# Mutating an antibody against a Lactobacillales protein

The target is a carboxymuconolactone decarboxylase-like domain-containing protein from Lactobacillales: MEDRYSQGFNKMESQLGESGKSILASFPEKFEDIGKYILEFVFADLGGRNILEDKYREMITIVSLISQGDTANQLKLHISCALDAGLTENEVAETIIQCVPHVGFPKVLNAISIASFVFEQRNEDENE

The starting antibody Fv, with VH and VL each numbered sequentially: VH: QVQLVQSGAEVKKPGASVKVSCKASGYTSTNYFMHWVRQAPGQGLEWIGYIFIGGGVTYYNQKFKNRVTMTRDTSTSTAYMELSRLRSEDTAVYYCARLTPLPFREGSPQYIWGQGTTLTVSS VL: DIQMTQSPSSLSASVGDRVTITCKASQSLSSFFINWLNWYQQKPGKAPKLLIYAGSNLQSGVPSRFSGSGSGTDFTLTISPVQAEDFATYYCQQSNKFPYTFGAGTKLELK

Predicted structure:
Amino acid sequence: MEDRYSQGFNKMESQLGESGKSILASFPEKFEDIGKYILEFVFADLGGRNILEDKYREMITIVSLISQGDTANQLKLHISCALDAGLTENEVAETIIQCVPHVGFPKVLNAISIASFVFEQRNEDENE
Amino acid sequence: QVQLVQSGAEVKKPGASVKVSCKASGYTSTNYFMHWVRQAPGQGLEWIGYIFIGGGVTYYNQKFKNRVTMTRDTSTSTAYMELSRLRSEDTAVYYCARLTPLPFREGSPQYIWGQGTTLTVSS
Amino acid sequence: DIQMTQSPSSLSASVGDRVTITCKASQSLSSFFINWLNWYQQKPGKAPKLLIYAGSNLQSGVPSRFSGSGSGTDFTLTISPVQAEDFATYYCQQSNKFPYTFGAGTKLELK
């Protein structure tokens, strides 16, 4: 069996591809351990659990990022991951709409803007 | 300041193995990918694979499946690529390089290539 | 594997000309809002040198007469105006999917 680091690396690569490798390589020496924690804890320990499919795990992540706020870059990334994992655009949109009673309109309006950007970019990429 | 210095030229017979080294100088971080790329005489560039220096995780082009092994020694800041069961078609210049862009981080990515190691495989 | 079709295979130009080299990928190179396409310059006996990364970003230290454009499957490197030191071979390279692949190259020669 692979160690936690290698399991995490492979999971990260399958979900994020070159974007994930670029993020990992961007941590300077003082912050190298953050990369290790992301690989081992997030991708191996939690991402390797088999109860939820990746698409549902991404739905949870989207809701959490919307609730925290000030997470625009991570929200863009994870909406892309959710679509790659099999959520439809309608399911992502519904996830955001369902947040309204629990996080309020301002955070949802910000999330709509981000989701619309992601949807438009992916449609342009597919048509080109 | 950062440099990749590769081992010297090699002449091998078909069926042999070669191990090329790539020493990184000018930094202490292990948080980077080392890629290997080759170029046959008069030909274009061909990607062989990478090793992530920090964790030692590797990925190889399937064309070289079962013939290539990449390793590293972080104590000497040296990466290695070994190619076995050599054929005349493996005659090429072999480069180590950092090729991963950093588009999510401010500042230019570091794209650094070694000087190349010439491998000649002939009977 | 993603095939990279580069054209033309060779091209003659004079100093001062505007030169355009194209690169077409067999699949989209866009993912996570980045075009995973690089351009390199290579002179005989030397390692390749990065010019453009992520489709259109100029690498530090590369003159602004080099520019990259395009998205998805179709990418262009433009050199304007061509200088004496620009006569070399140029390669596009994708890093969106493994294995990473290169175009066959475009040799830019002095007319």

All the structures and binding outcomes here come from computation, and none has been measured.

## The VH loops and VL CDR1

What happens if we change VH phenylalanine 33 to glutamate and VL serine 30 to tyrosine? The mutant ranks far lower and is dropped. VH Phe33 originally rests against target Phe9, Lys21 and Ala25, and VL Ser30 against target Asp125, but the mutant cannot be placed reliably. Burying a charge may be costly, though either mutation could be responsible.

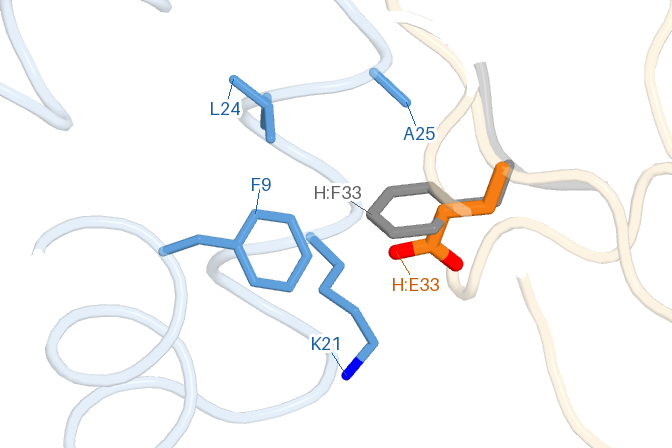
VH phenylalanine 33 (gray) to glutamate (orange), overlaid on the earlier pose, with target Phe9, Lys21, Leu24 and Ala25 in blue. The close-ups each come from a single predicted structure, whose polar contacts are dashed; the text follows the consensus of the predictions, so the two can differ.

How about VH valine 57 to isoleucine with VH proline 101 to isoleucine? This is a better predicted binder and becomes the parent sequence. VH Ile57 keeps valine's contacts with target Tyr5, Ser6 and Phe9. VH Ile101 makes a backbone hydrogen bond to target Ser22, which proline only grazed, while VL Phe98 leaves target Glu13. The new bond plausibly helps, but neither mutation is tested alone.

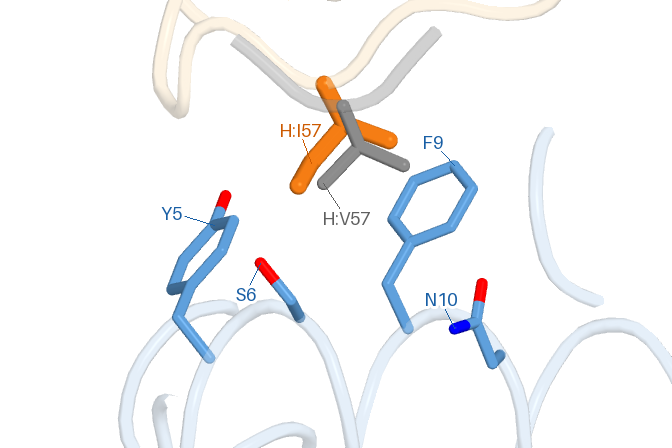
VH valine 57 to isoleucine, beside target Tyr5, Ser6, Phe9 and Asn10.

What does VH glycine 55 to asparagine do? Predicted binding is far weaker, so glycine stays. It only brushes target Tyr5, which hardly explains why the mutant has no dependable pose. Perhaps the loop needs glycine's small size or backbone freedom.

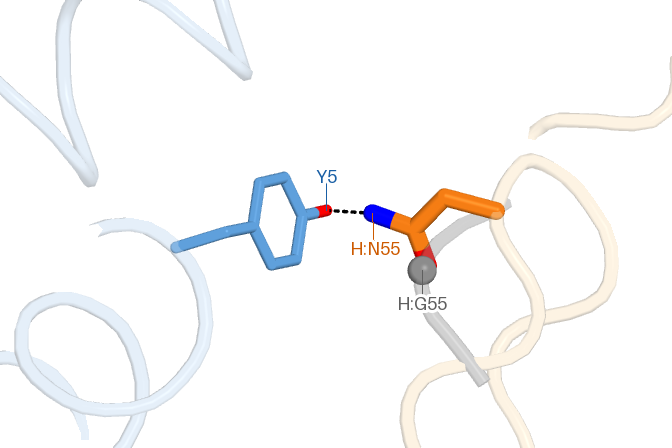
VH glycine 55 to asparagine, near target Tyr5.

What if VH phenylalanine 33 to tyrosine accompanies VL tryptophan 36 to lysine? The pair ranks far below the parent sequence and is discarded. No convincing complex forms in the model. The added hydroxyl may crowd target Phe9, Lys21 and Ala25, or lysine may fail to replace tryptophan's broad face against target Glu18 and Ser19.

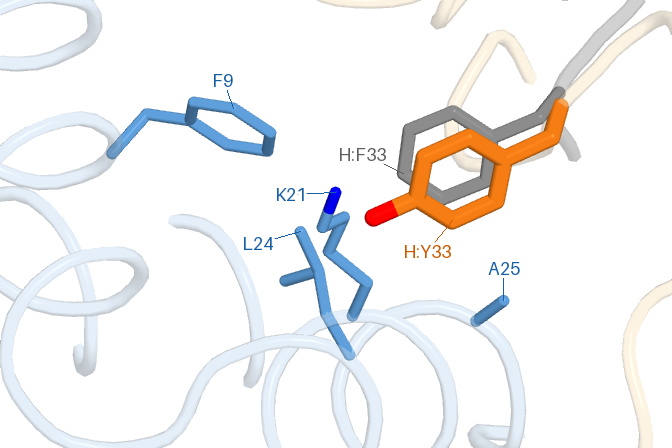
VH phenylalanine 33 to tyrosine, with target Phe9, Lys21, Leu24 and Ala25.

How does VL serine 30 to tyrosine fare alone? It gives a far poorer predicted binder, and serine remains. A glancing contact with target Asp125 gives way to an uncertain pose, suggesting that a rigid ring fits badly here. The first mutant's fall therefore cannot be pinned on VH Glu33.

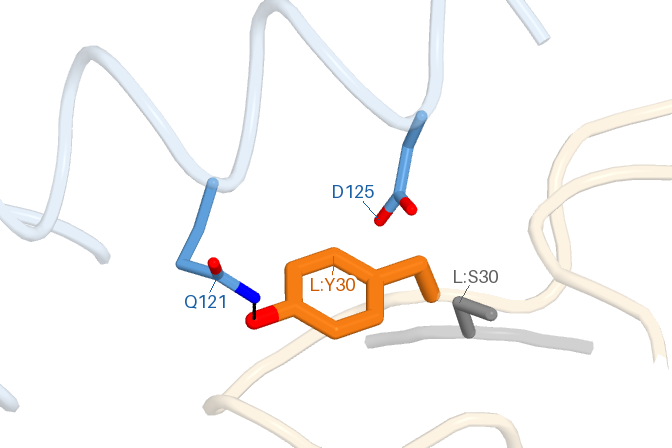
VL serine 30 to tyrosine, near target Gln121 and Asp125.

## VH CDR3 and the VL loops

What comes of VH proline 103 to leucine? The mutant is predicted to bind more tightly and takes over as the parent sequence. Where proline skimmed target Ser22, leucine lies against it and makes backbone hydrogen bonds to target Ser22 and Ser26. The VH Phe104 backbone also bonds to that Ser26, although some packing is lost elsewhere. Removing proline frees a backbone NH and may let the loop settle against the helix.

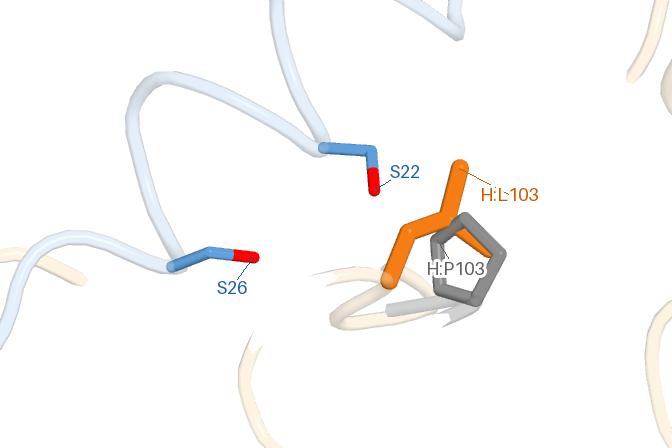
VH proline 103 to leucine, beside target Ser22 and Ser26.

Do VL serine 30 to lysine and VL tyrosine 100 to histidine change anything? The ranking is about the same, and neither is kept. VL Ser30, by now hydrogen-bonded to target Asp125, becomes a lysine that touches that aspartate and bonds to target Gln121. VL His100 loses tyrosine's hydrogen bond to target Glu18. The effects may be small, or they may cancel.

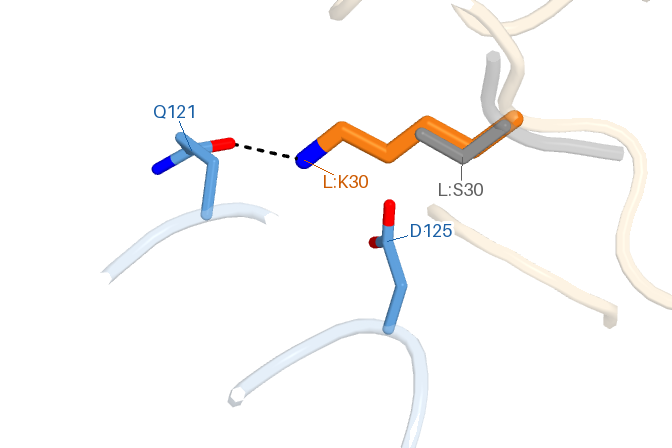
VL serine 30 to lysine, with target Gln121 and Asp125.

And VL tryptophan 36 to valine? This mutant is predicted to bind far more weakly and is set aside. Tryptophan covers target Glu18, Ser19 and Ser22, whereas valine scarcely reaches the glutamate. New hydrogen bonds elsewhere apparently cannot repay the lost surface.

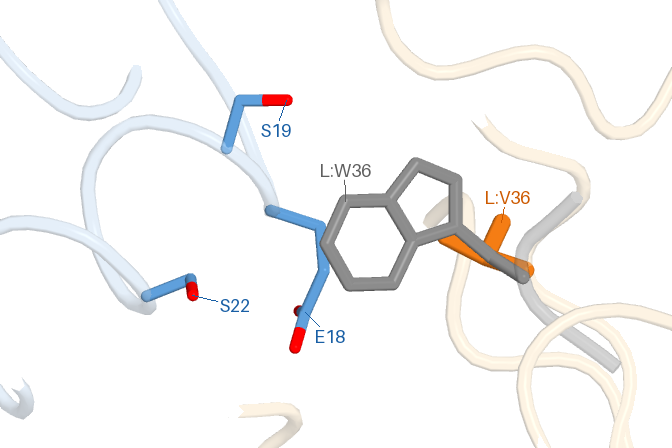
VL tryptophan 36 to valine, facing target Glu18, Ser19 and Ser22.

Where does VL phenylalanine 32 to histidine land when paired with VL tyrosine 100 to tryptophan? It ranks lower, so the parent sequence stands. VL Phe32 nestles among target Leu16, Ser19, Leu77, Ser80 and Cys81. Histidine adds hydrogen bonds to target Ser19 and the Leu16 backbone, but lets go of Ser80 and Cys81. VL Trp100 still touches target Glu18, without tyrosine's hydrogen bond. Either loss could matter.

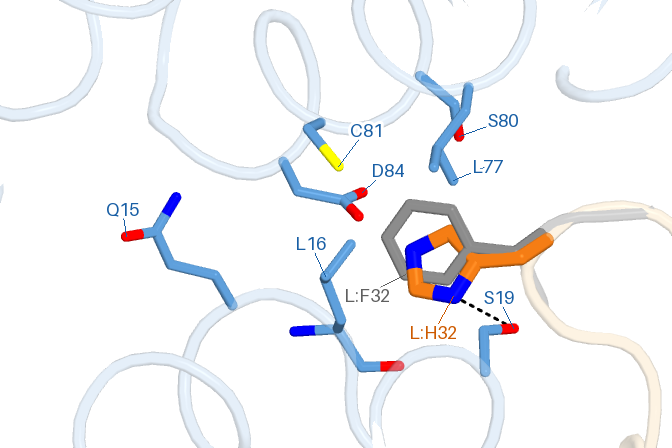
VL phenylalanine 32 to histidine, among target Leu16, Ser19, Leu77, Ser80 and Cys81.

## VH CDR2 and the surrounding interface

What follows from VH tyrosine 50 to arginine plus VL serine 28 to glycine? The result is a far poorer predicted binder, which is not kept. Its position on the target is unresolved. VH Tyr50 had leaned on target Phe9 and Lys21, while VL Ser28 had no lasting contact. Arginine near a positive lysine is the likelier culprit, though the pairing leaves that unproven.

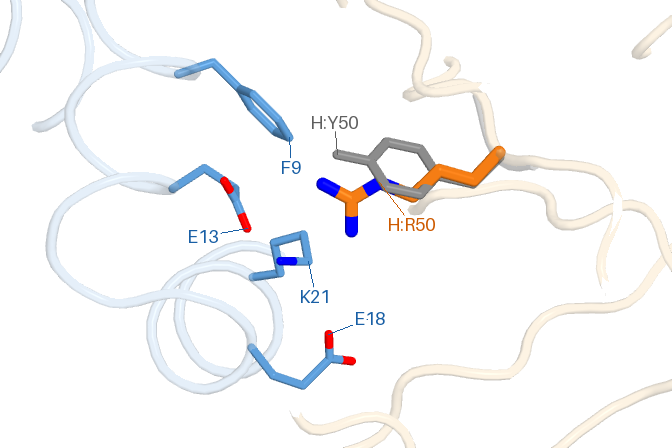
VH tyrosine 50 to arginine, overlaid on the earlier pose, with target Phe9, Glu13, Glu18 and Lys21.

Does VH phenylalanine 104 to methionine make a difference? Predicted binding is essentially unchanged, and phenylalanine stays. Both side chains meet target Ile23 and Ser26, although the backbone hydrogen bond to that serine disappears. A flexible hydrophobic side chain seems able to stand in for the ring.

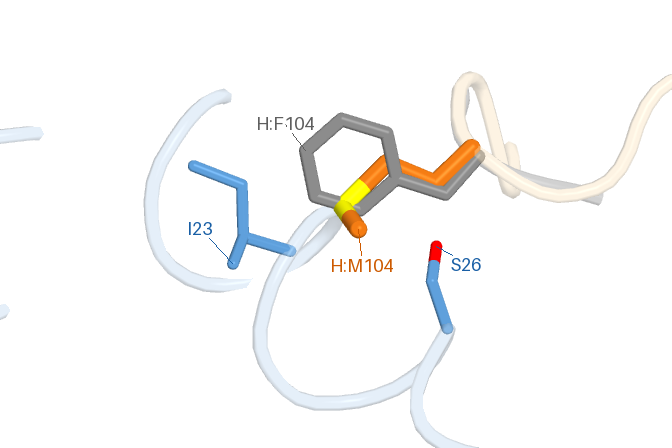
VH phenylalanine 104 to methionine, beside target Ile23 and Ser26.

What about VH glycine 54 to arginine? It ranks higher, giving a new parent sequence. Glycine hardly reached target Tyr5, but arginine lies against it and forms a salt bridge with target Asp33. Its length and charge probably outweigh the hydrogen bond lost between VH Asn31 and the target Phe27 backbone.

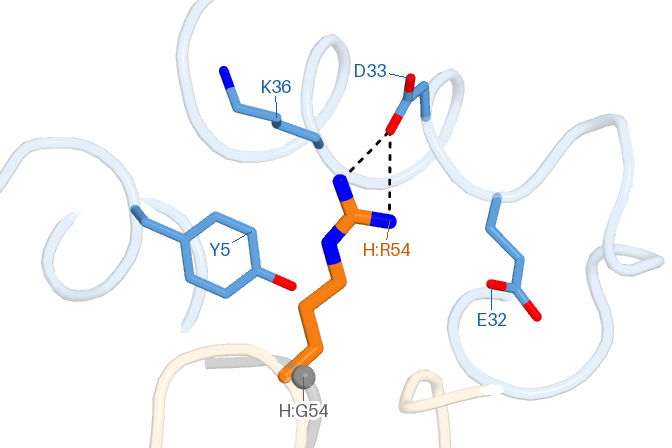
VH glycine 54 to arginine, with target Tyr5, Glu32, Asp33 and Lys36.

How do VH phenylalanine 52 to isoleucine and VH isoleucine 101 to arginine fare together? They rank far lower, and both are dropped. In the parent sequence, VH Phe52 sits on target Tyr5, Phe9 and Leu24, and the VH Ile101 backbone bonds to target Ser22. The mutant finds no trustworthy pose, perhaps through lost aromatic packing, an awkward new charge, or both.

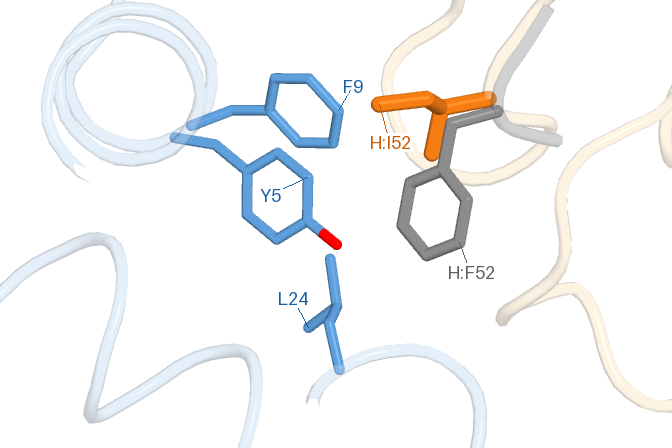
VH phenylalanine 52 to isoleucine, overlaid on the earlier pose, with target Tyr5, Phe9 and Leu24.

What is the effect of VL tryptophan 36 to glycine? Binding is predicted to be far weaker, so tryptophan is retained. Its contacts with target Glu18 and Ser19 vanish, and VL Phe32 slips off target Leu16. As with valine, the replacement seems too small to cover the helix.

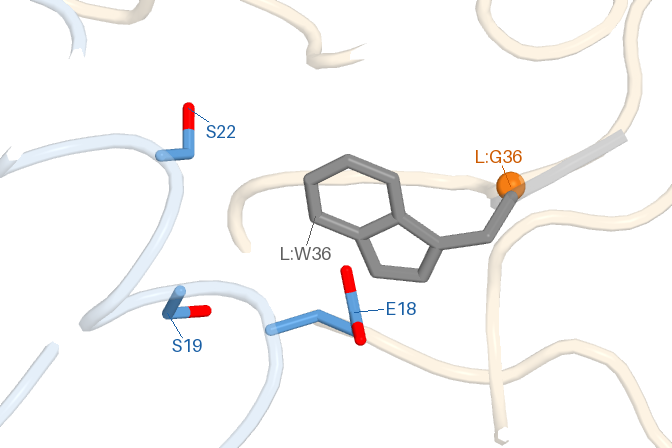
VL tryptophan 36 to glycine, facing target Glu18, Ser19 and Ser22.

## The whole interface

The best design carries four VH mutations: glycine 54 to arginine, valine 57 to isoleucine, proline 101 to isoleucine and proline 103 to leucine. It ranks far higher than the start, and its predicted interface is confident.

Its sequence: VH: QVQLVQSGAEVKKPGASVKVSCKASGYTSTNYFMHWVRQAPGQGLEWIGYIFIRGGITYYNQKFKNRVTMTRDTSTSTAYMELSRLRSEDTAVYYCARLTILLFREGSPQYIWGQGTTLTVSS VL: DIQMTQSPSSLSASVGDRVTITCKASQSLSSFFINWLNWYQQKPGKAPKLLIYAGSNLQSGVPSRFSGSGSGTDFTLTISPVQAEDFATYYCQQSNKFPYTFGAGTKLELK

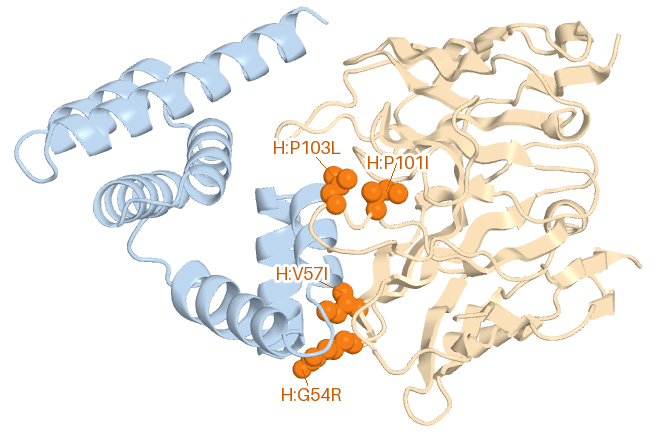
The final complex, with the target pale blue, the binder pale orange and the changed side chains as orange spheres.

The predictions favor aromatic side chains against this target's helices. The evidence is clearest for VL Trp36 over target Glu18 and Ser19. VH Phe33, Tyr50 and Phe52 around target Phe9, and VL Phe32 near target Leu16 and Leu77, also look worth keeping, though each is changed only in double mutants.

They also favor a long, positive side chain at VH 54 to reach target Asp33, and a VH CDR3 backbone free to bond with target Ser22 and Ser26, with isoleucine and leucine in place of prolines 101 and 103. VH 104 accepts phenylalanine or methionine. They disfavor small residues at VL 36, tyrosine at VL 30 and asparagine in place of VH Gly55.